The target is the copper chaperone PCu(A)C from Pseudomonadaceae.

Target sequence: MFARILFSSLLALSCSPVFAIDYQVGELQIGSPWSRALPPNAPAGAVYFSVKNNSRTEDRLIGAATPSAAKTELHTHAKVGEVMRMQRIDSLAIPAGTEVKLAPGGHHVMYFGLKSPLPVGSRFPLTLEFEKAGKVEVEVEVRSDAPASEGQAHH

Starting minibinder sequence: GEEEAAIEAALKEFRDFFMNLFRKYLELLRRQMEEDGTLSEEEARRRARLFLAFVEDHIERVRRREQ

Predicted starting complex, target first:
Amino acid sequence: MFARILFSSLLALSCSPVFAIDYQVGELQIGSPWSRALPPNAPAGAVYFSVKNNSRTEDRLIGAATPSAAKTELHTHAKVGEVMRMQRIDSLAIPAGTEVKLAPGGHHVMYFGLKSPLPVGSRFPLTLEFEKAGKVEVEVEVRSDAPASEGQAHH
Amino acid sequence: GEEEAAIEAALKEFRDFFMNLFRKYLELLRRQMEEDGTLSEEEARRRARLFLAFVEDHIERVRRREQ
């Protein structure tokens, strides 16, 4: 009885493994879609997530859409010569057997013309379209800061 | 060298993109506060800080990748 309480207290700051919402479309696995909280009428925001391609063929993320914003774009950091540039792209390759991470300062889905505020704890739908796997709707979790995880450090 | 100049140019272009988004948002807040009269200065500052946090996520991440 008290041992359970003490263990709970000792783990109060740890992230319990809860229901990780992974989405499946074809042989793609999409993990942990999230966006930073934004104030009313924010002109832009970004969605971050991972895509694991469990197939033997390349797929491509070719589009995204949400009723919560007027427009979406795919953006990437690409090396042009010796320079890293952020640029709008028509598609993002998901090579066979790899995991592509969309994260702040890297690849991401940008959205523009936000129609409603995105307070912490809210969720909004995002439809991702893959060239081979097709469309999948995910729920984007709105957060105040990057997800905490045990032993995780940002570089 | 040429590599250093290329990195500086890339960082400037990246910073300019997000700073332009921030400037557009500040102009919207100014209009709401001064022209529409629908937004207090305190709330405008709060909204500006929230959107700046988004902008800084991208600027700060580029700096760390350079290191």

All structures and binding outcomes here are computed predictions, with no experimental measurements behind them.

Problem: What does Leu21Asp, in the binder's first helix, do to the starting design?

Solution: It is predicted to diminish binding, so Leu21 stays. The leucine rests against target Ala44, whereas the aspartate candidate cannot be placed reliably on the target. A charged group is probably costly beside this small nonpolar side chain.

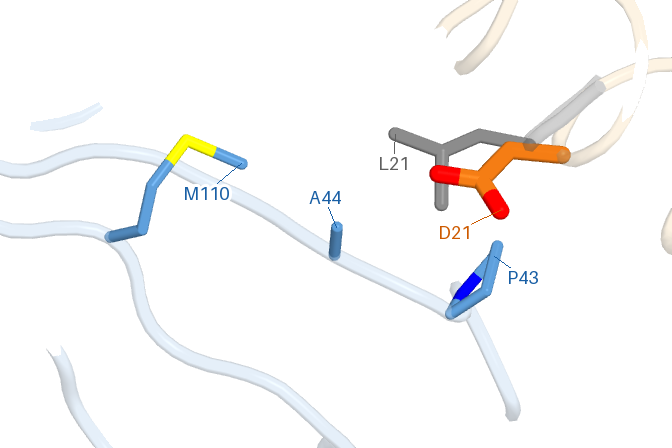
Leu21Asp with target Pro43, Ala44 and Met110, showing the old side chain in gray, the new in orange and target residues in blue. Only one of the repeated predictions is pictured each time, with dashes for its possible hydrogen bonds; the text goes by what most predictions agree on, which may be fewer bonds.

Problem: How does Phe51Ser, in the binder's second helix, fare?

Solution: It is predicted to be severely damaging and is dropped. Phe51 covers target loop residues Leu38, Pro39, Ala42 and Pro43. Serine yields no trustworthy bound arrangement, plausibly because a small polar group leaves this hydrophobic patch uncovered.

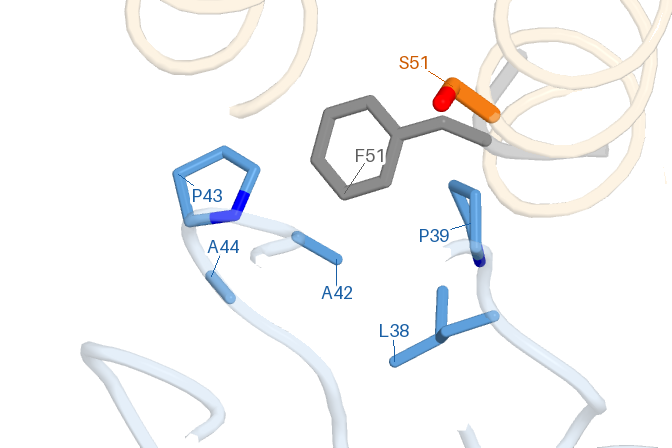
Phe51Ser with target Leu38, Pro39, Ala42 and Pro43.

Problem: What follows when Arg61Gly removes a side chain from the second helix?

Solution: The mutation is predicted to boost binding, and this becomes the best design so far. Arg61 lies against target Pro104, while glycine only grazes Pro104 and Gly105. Elsewhere, binder Asp57, Arg65 and Glu13 gain contacts with target Pro104, Gly106 and Val83, respectively. Removing the long side chain may let its neighbours settle closer.

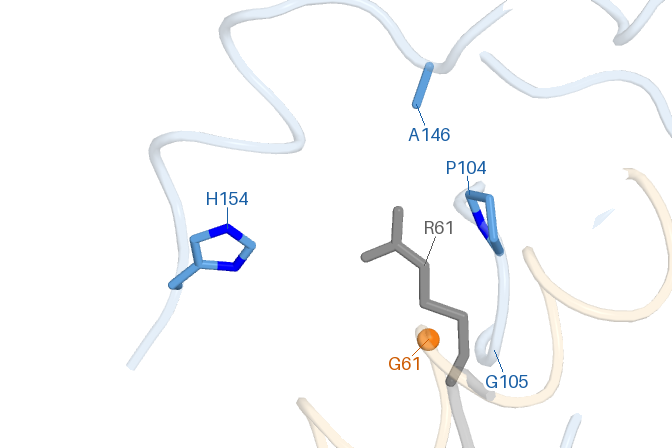
Arg61Gly with target Pro104 and Gly105.

Problem: With Gly61 in place, what does Arg47Glu, a charge reversal in the second helix, do?

Solution: The candidate is expected to be a much weaker binder, so Arg47 stays. Arginine spans target Pro39 and Pro40, but glutamate reaches only Pro39. Binder Tyr25 also loses its hydrogen bond to the target's Pro40 backbone, and binder Phe51 and Phe54 lose some packing. Arginine's reach may help seat this whole loop.

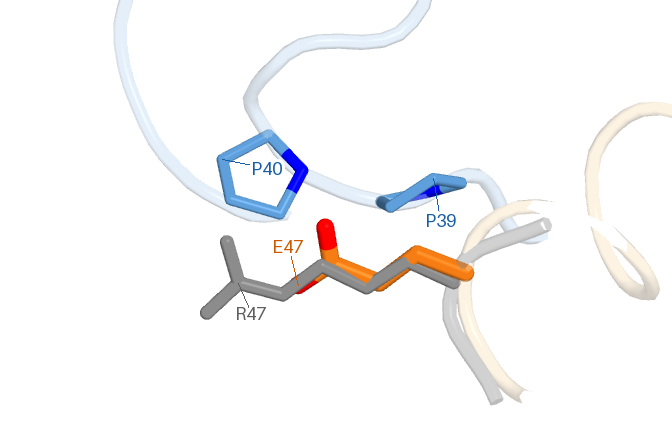
Arg47Glu with target Pro39 and Pro40.

Problem: How does the first helix respond to Tyr25Ile?

Solution: The mutation is predicted to diminish binding and is set aside. Tyr25 touches target Pro39, Asn41, Ala42 and Pro43 and hydrogen-bonds to the Pro40 backbone. Isoleucine retains only Pro39 and Pro43, suggesting that hydrophobicity alone cannot replace a broad ring tipped with a hydroxyl.

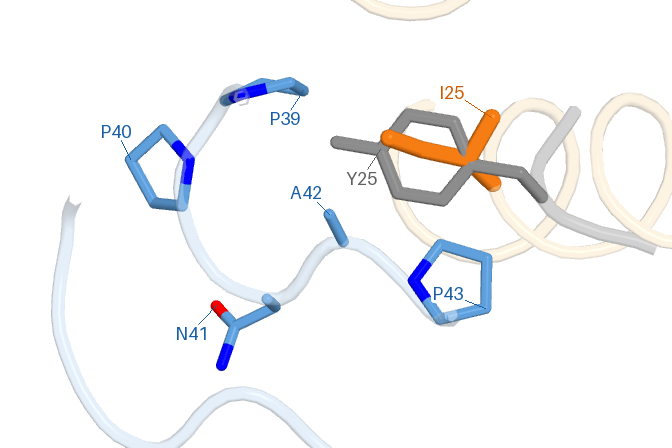
Tyr25Ile with the target stretch from Pro39 to Pro43.

Problem: What happens when Leu21Ile in the first helix joins Phe54Trp and Arg65Asn in the second?

Solution: The combination is predicted to be highly damaging and is discarded. Binder residue 21 shifts from target Ala44 to Pro43, and residue 54 trades target Ala44 for Arg36. Asn65 keeps the hydrogen bond to the target's Gly105 backbone but loses arginine's packing against Gly105 and Gly106. Binder Phe51, Ala53 and Asp57 also lose contacts. The bulky tryptophan may displace the helix, though no mutation can be blamed individually.

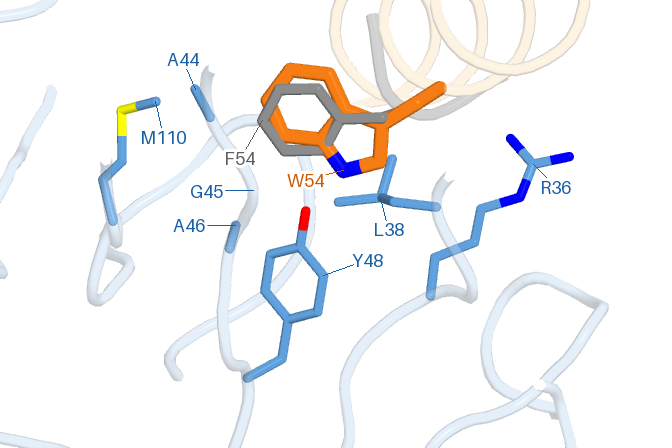
Phe54Trp with target Arg36, Leu38, Ala44, Gly45 and Ala46.

Problem: What is the effect of Gln32Arg in the first helix?

Solution: It is predicted to be tolerated, with binding about unchanged, and is not adopted. Gln32 hydrogen-bonds to target Asn41, which arginine merely brushes. That bond seems to contribute little, perhaps because water can satisfy the same polar groups.

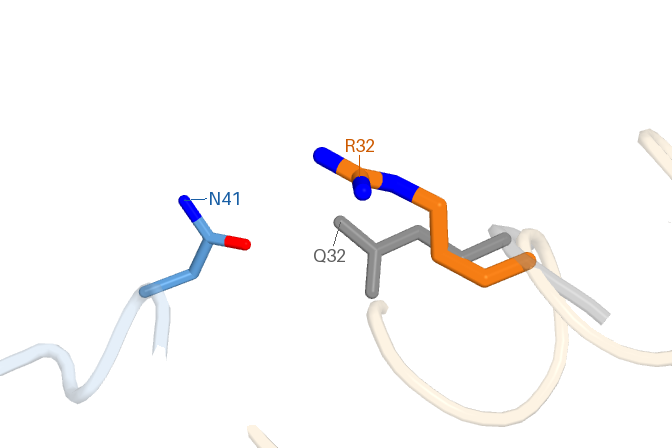
Gln32Arg with target Asn41.

Problem: Returning to binder position 51, how does Phe51Val compare with the best design so far?

Solution: It is expected to be a comparable binder, and Phe51 is retained. Valine gives up target Leu38 and Ala42 but still meets Pro39 and Pro43. Taken with the serine result, this suggests that nonpolar contact with the prolines matters more than an aromatic ring.

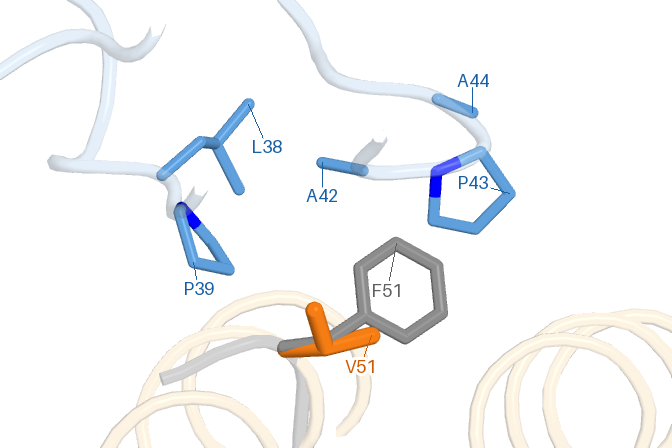
Phe51Val with target Leu38, Pro39, Ala42 and Pro43.

Problem: What comes of Glu66Gln, which removes a charge near the end of the second helix?

Solution: It is predicted to leave binding much the same and is not kept. Glu66 leans on target Met84, while glutamine finds no lasting partner. Binder His58 gains a hydrogen bond to the target's Gly105 backbone as binder Glu13 leaves target Val83, so the changes may cancel.

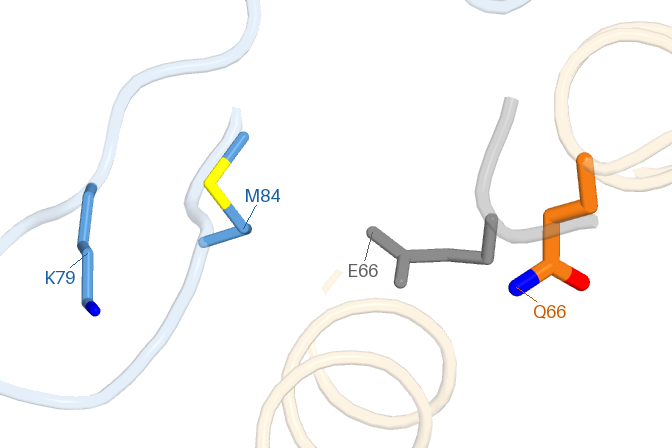
Glu66Gln with target Lys79 and Met84.

Problem: What does an added hydroxyl, through Phe54Tyr, do in the second helix?

Solution: It is predicted to diminish binding sharply, so Phe54 stays. Phenylalanine lies over target Leu38, Ala44, Gly45 and Ala46. Tyrosine exchanges Ala46 for target Arg36, and binder Asp57 loses target Pro104. This close-fitting nonpolar surface may have neither room nor a good partner for a hydroxyl. A tight fit would also agree with the tryptophan candidate.

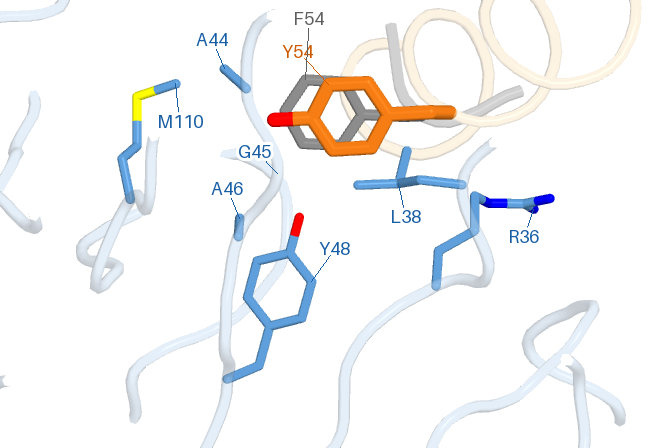
Phe54Tyr with target Arg36, Leu38, Ala44, Gly45 and Ala46.

Problem: How does Phe14Ala, which takes a ring off the first helix, turn out?

Solution: It is predicted to be advantageous and joins Gly61 in the best design so far. Phe14 presses on target His77, which alanine scarcely reaches. Binder Glu13 leaves target Val83 but gains a hydrogen bond to the Met86 backbone, and binder His58 gains one to the target's Gly105 backbone. The ring may have been obstructing a better fit.

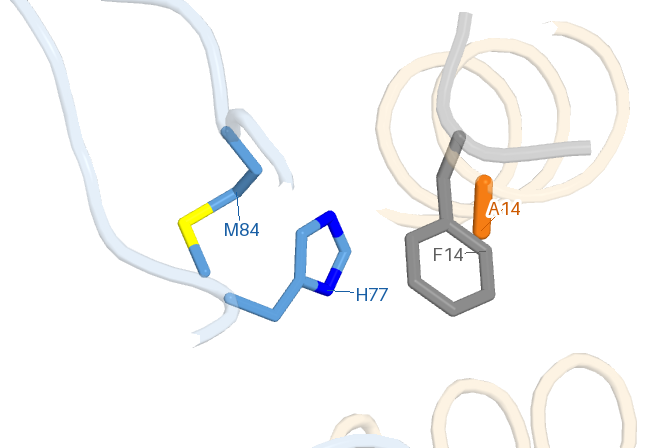
Phe14Ala with target His77 and Met84.

Problem: What should we expect of Val62His in the second helix?

Solution: The candidate is expected to be a weaker binder, and Val62 remains. Both side chains touch target His77 and Gly105. With histidine, binder Phe18 gains target Met110, but binder His58 loses its bond to target Gly105 and binder Arg65 leaves target Gly106. The larger, more polar ring probably unsettles its neighbours.

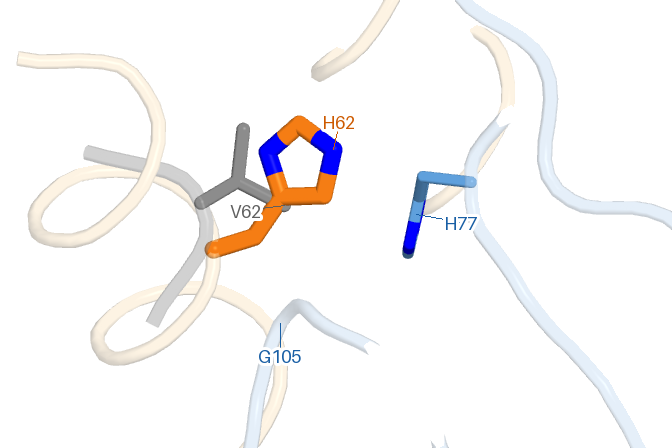
Val62His with target His77 and Gly105.

Problem: How does a hydrophobic side chain, introduced by Arg47Ile, serve in the second helix?

Solution: It is predicted to be very damaging and is rejected. Arg47 lies along target Pro39 and Pro40, but the isoleucine candidate gives no dependable complex to inspect. Since glutamate also fares badly, arginine's length, its positive charge or both may matter.

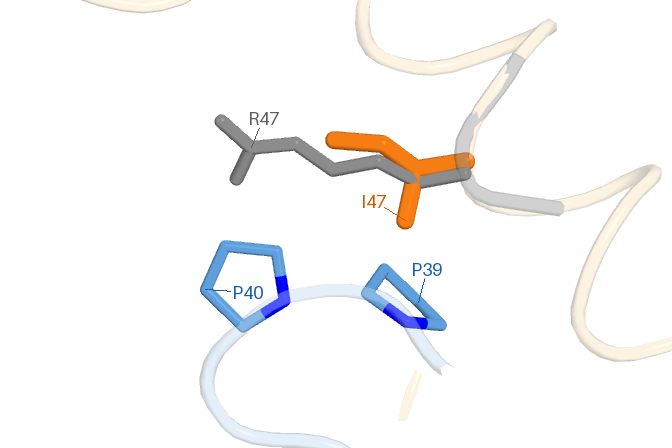
Arg47Ile with target Pro39 and Pro40.

Problem: What happens when Glu13Pro puts a proline into the first helix?

Solution: It is predicted to boost binding and is carried forward. Glu13 touches target Arg85 and Met86 and hydrogen-bonds to His77 and the Met86 backbone. Proline instead nestles against target Met84 and Arg85, while the backbone of binder Ala10 bonds to target His77 and binder Phe17 reaches target His75. Proline often strains a helix, but here its compact ring may suit the target strand.

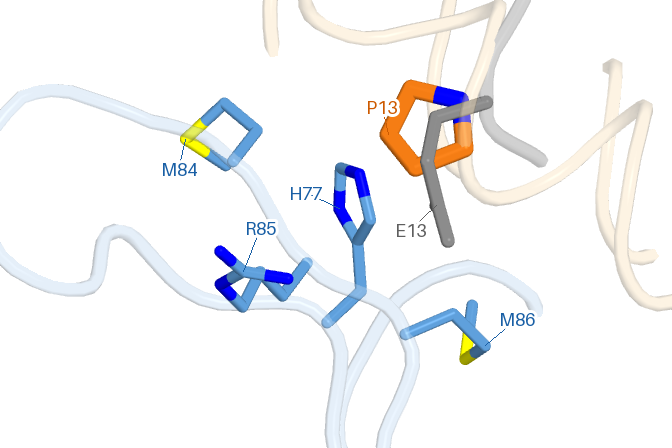
Glu13Pro with target His77, Met84, Arg85 and Met86.

Problem: What is the joint effect of Phe17Tyr in the first helix and His58Pro and Arg65Gln in the second?

Solution: The set is predicted to be tolerated, with no clear gain, and is not adopted. Tyr17 preserves contact with target His75, Met86 and Met110. Pro58 loses hydrogen bonds to target Tyr48 and Gly105, Gln65 loses the bond to Gly105, and both only skim the surface. A new bond from the binder's Ala53 backbone to target Arg36 may compensate, but the contacts do not fully explain the result.

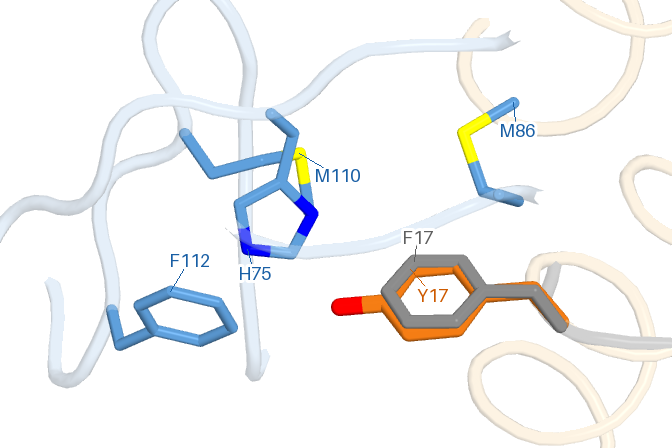
Phe17Tyr with target His75, Met86, Met110 and Phe112.

Problem: How do Pro13Ser in the first helix and Leu50Arg and His58Tyr in the second fare together?

Solution: This candidate is expected to be a far weaker binder and is dropped. Ser13 trades contact with target Met84 for a bond to the Met86 backbone, and Arg50, like leucine, touches target Pro39. Tyr58 reaches target Met86 but loses histidine's bonds to Tyr48 and Gly105, while binder Phe51 slips off target Leu38 and Ala42. The Pro58 candidate loses those same bonds at no net cost, so crowding is a plausible cause, although the mutations' effects cannot be separated.

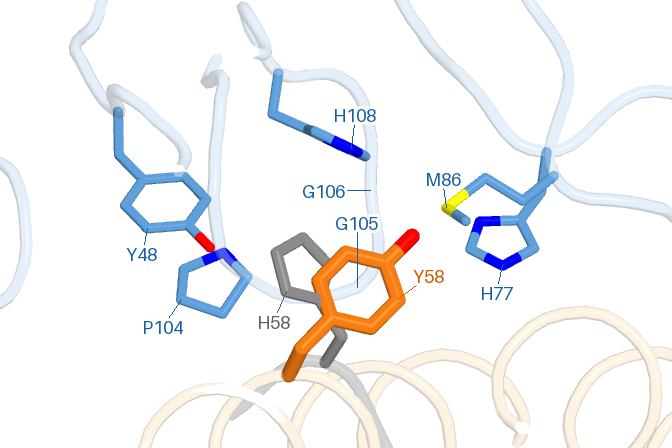
His58Tyr with target Tyr48, Met86, Gly105 and His108.

Problem: What does a larger ring, through Phe18Trp, bring to the first helix?

Solution: It is predicted to be neutral for binding, so Phe18 stays. Tryptophan keeps target Met86, adds Met110 and hydrogen-bonds to His77. New backbone bonds form with target Met84, but binder Ala10 loses its bond to target His77 and binder Phe17 leaves target His75. The interface seems to rearrange without net benefit.

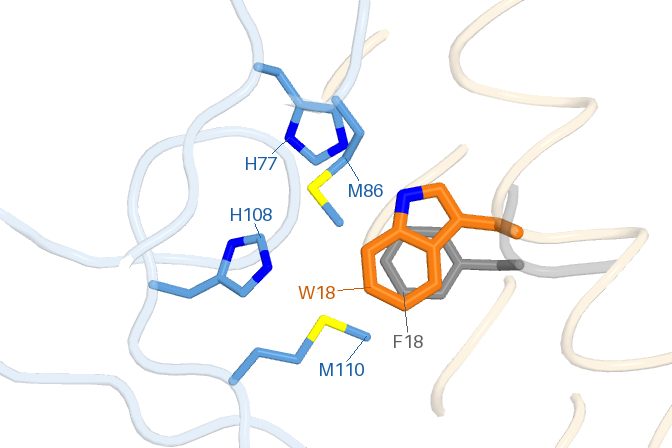
Phe18Trp with target His77, Met86, His108 and Met110.

Problem: What results from combining Phe17Tyr in the first helix with Phe51Val and Glu66Leu in the second?

Solution: The candidate is expected to be a stronger binder, and all three mutations are kept. Tyr17 holds target Met86 and Met110 but releases His75, and Val51 holds target Pro39 and Pro43 but releases Leu38 and Ala42. Leu66 settles against target Met84, which glutamate by now hardly reaches, and binder Ala10 switches its backbone bond from target His77 to the Met84 backbone. Leucine is a natural hydrophobic partner for methionine, but it is never tested alone, so the credit belongs to the combination.

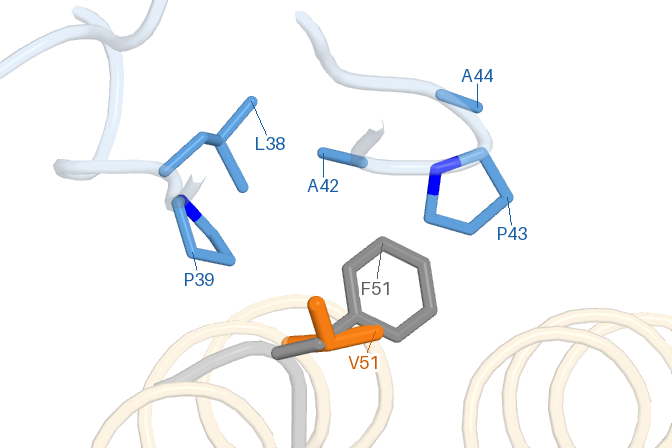
Phe51Val with target Leu38, Pro39, Ala42 and Pro43.

The best design overall carries Glu13Pro, Phe14Ala, Phe17Tyr, Phe51Val, Arg61Gly and Glu66Leu, and is expected to be a far stronger binder than the starting design.

Final sequence: GEEEAAIEAALKPARDYFMNLFRKYLELLRRQMEEDGTLSEEEARRRARLVLAFVEDHIEGVRRRLQ

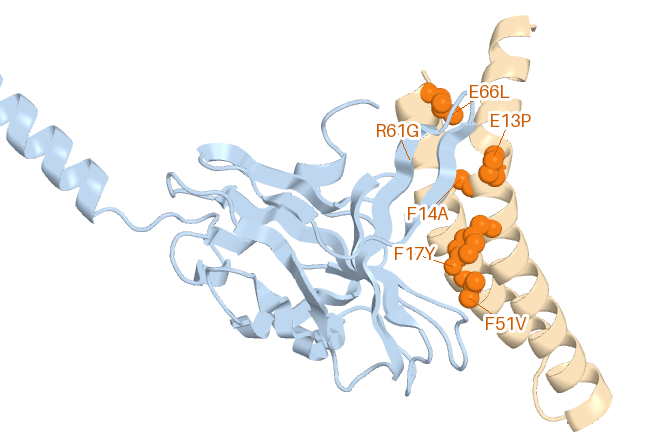
The whole final complex, with the target in pale blue, the binder in pale orange and side chains that differ from the start as orange spheres.

What, then, does this target want from a binder? Around the target's Leu38 to Ala46 stretch, the predictions favor a binder with leucine at 21, a hydrogen-bonding tyrosine at 25, the long arginine at 47, a nonpolar side chain such as valine or phenylalanine at 51, and phenylalanine at 54. Against target Met84, Met86 and Met110, the best model places aromatic rings at binder positions 17 and 18, valine at 62 and leucine at 66. It also keeps a salt bridge from binder Asp57 to target Arg36, whose worth is untested, while the hydrogen bonds from binder positions 32, 58 and 65 appear dispensable in some settings.

The predictions also favor compact binder residues near the target's His77, Arg85 and Pro104: proline at 13, alanine at 14 and glycine at 61. They argue against aspartate at 21, serine at 51, isoleucine at 25, shorter replacements for Arg47, and extra bulk or polarity at 54 and 62.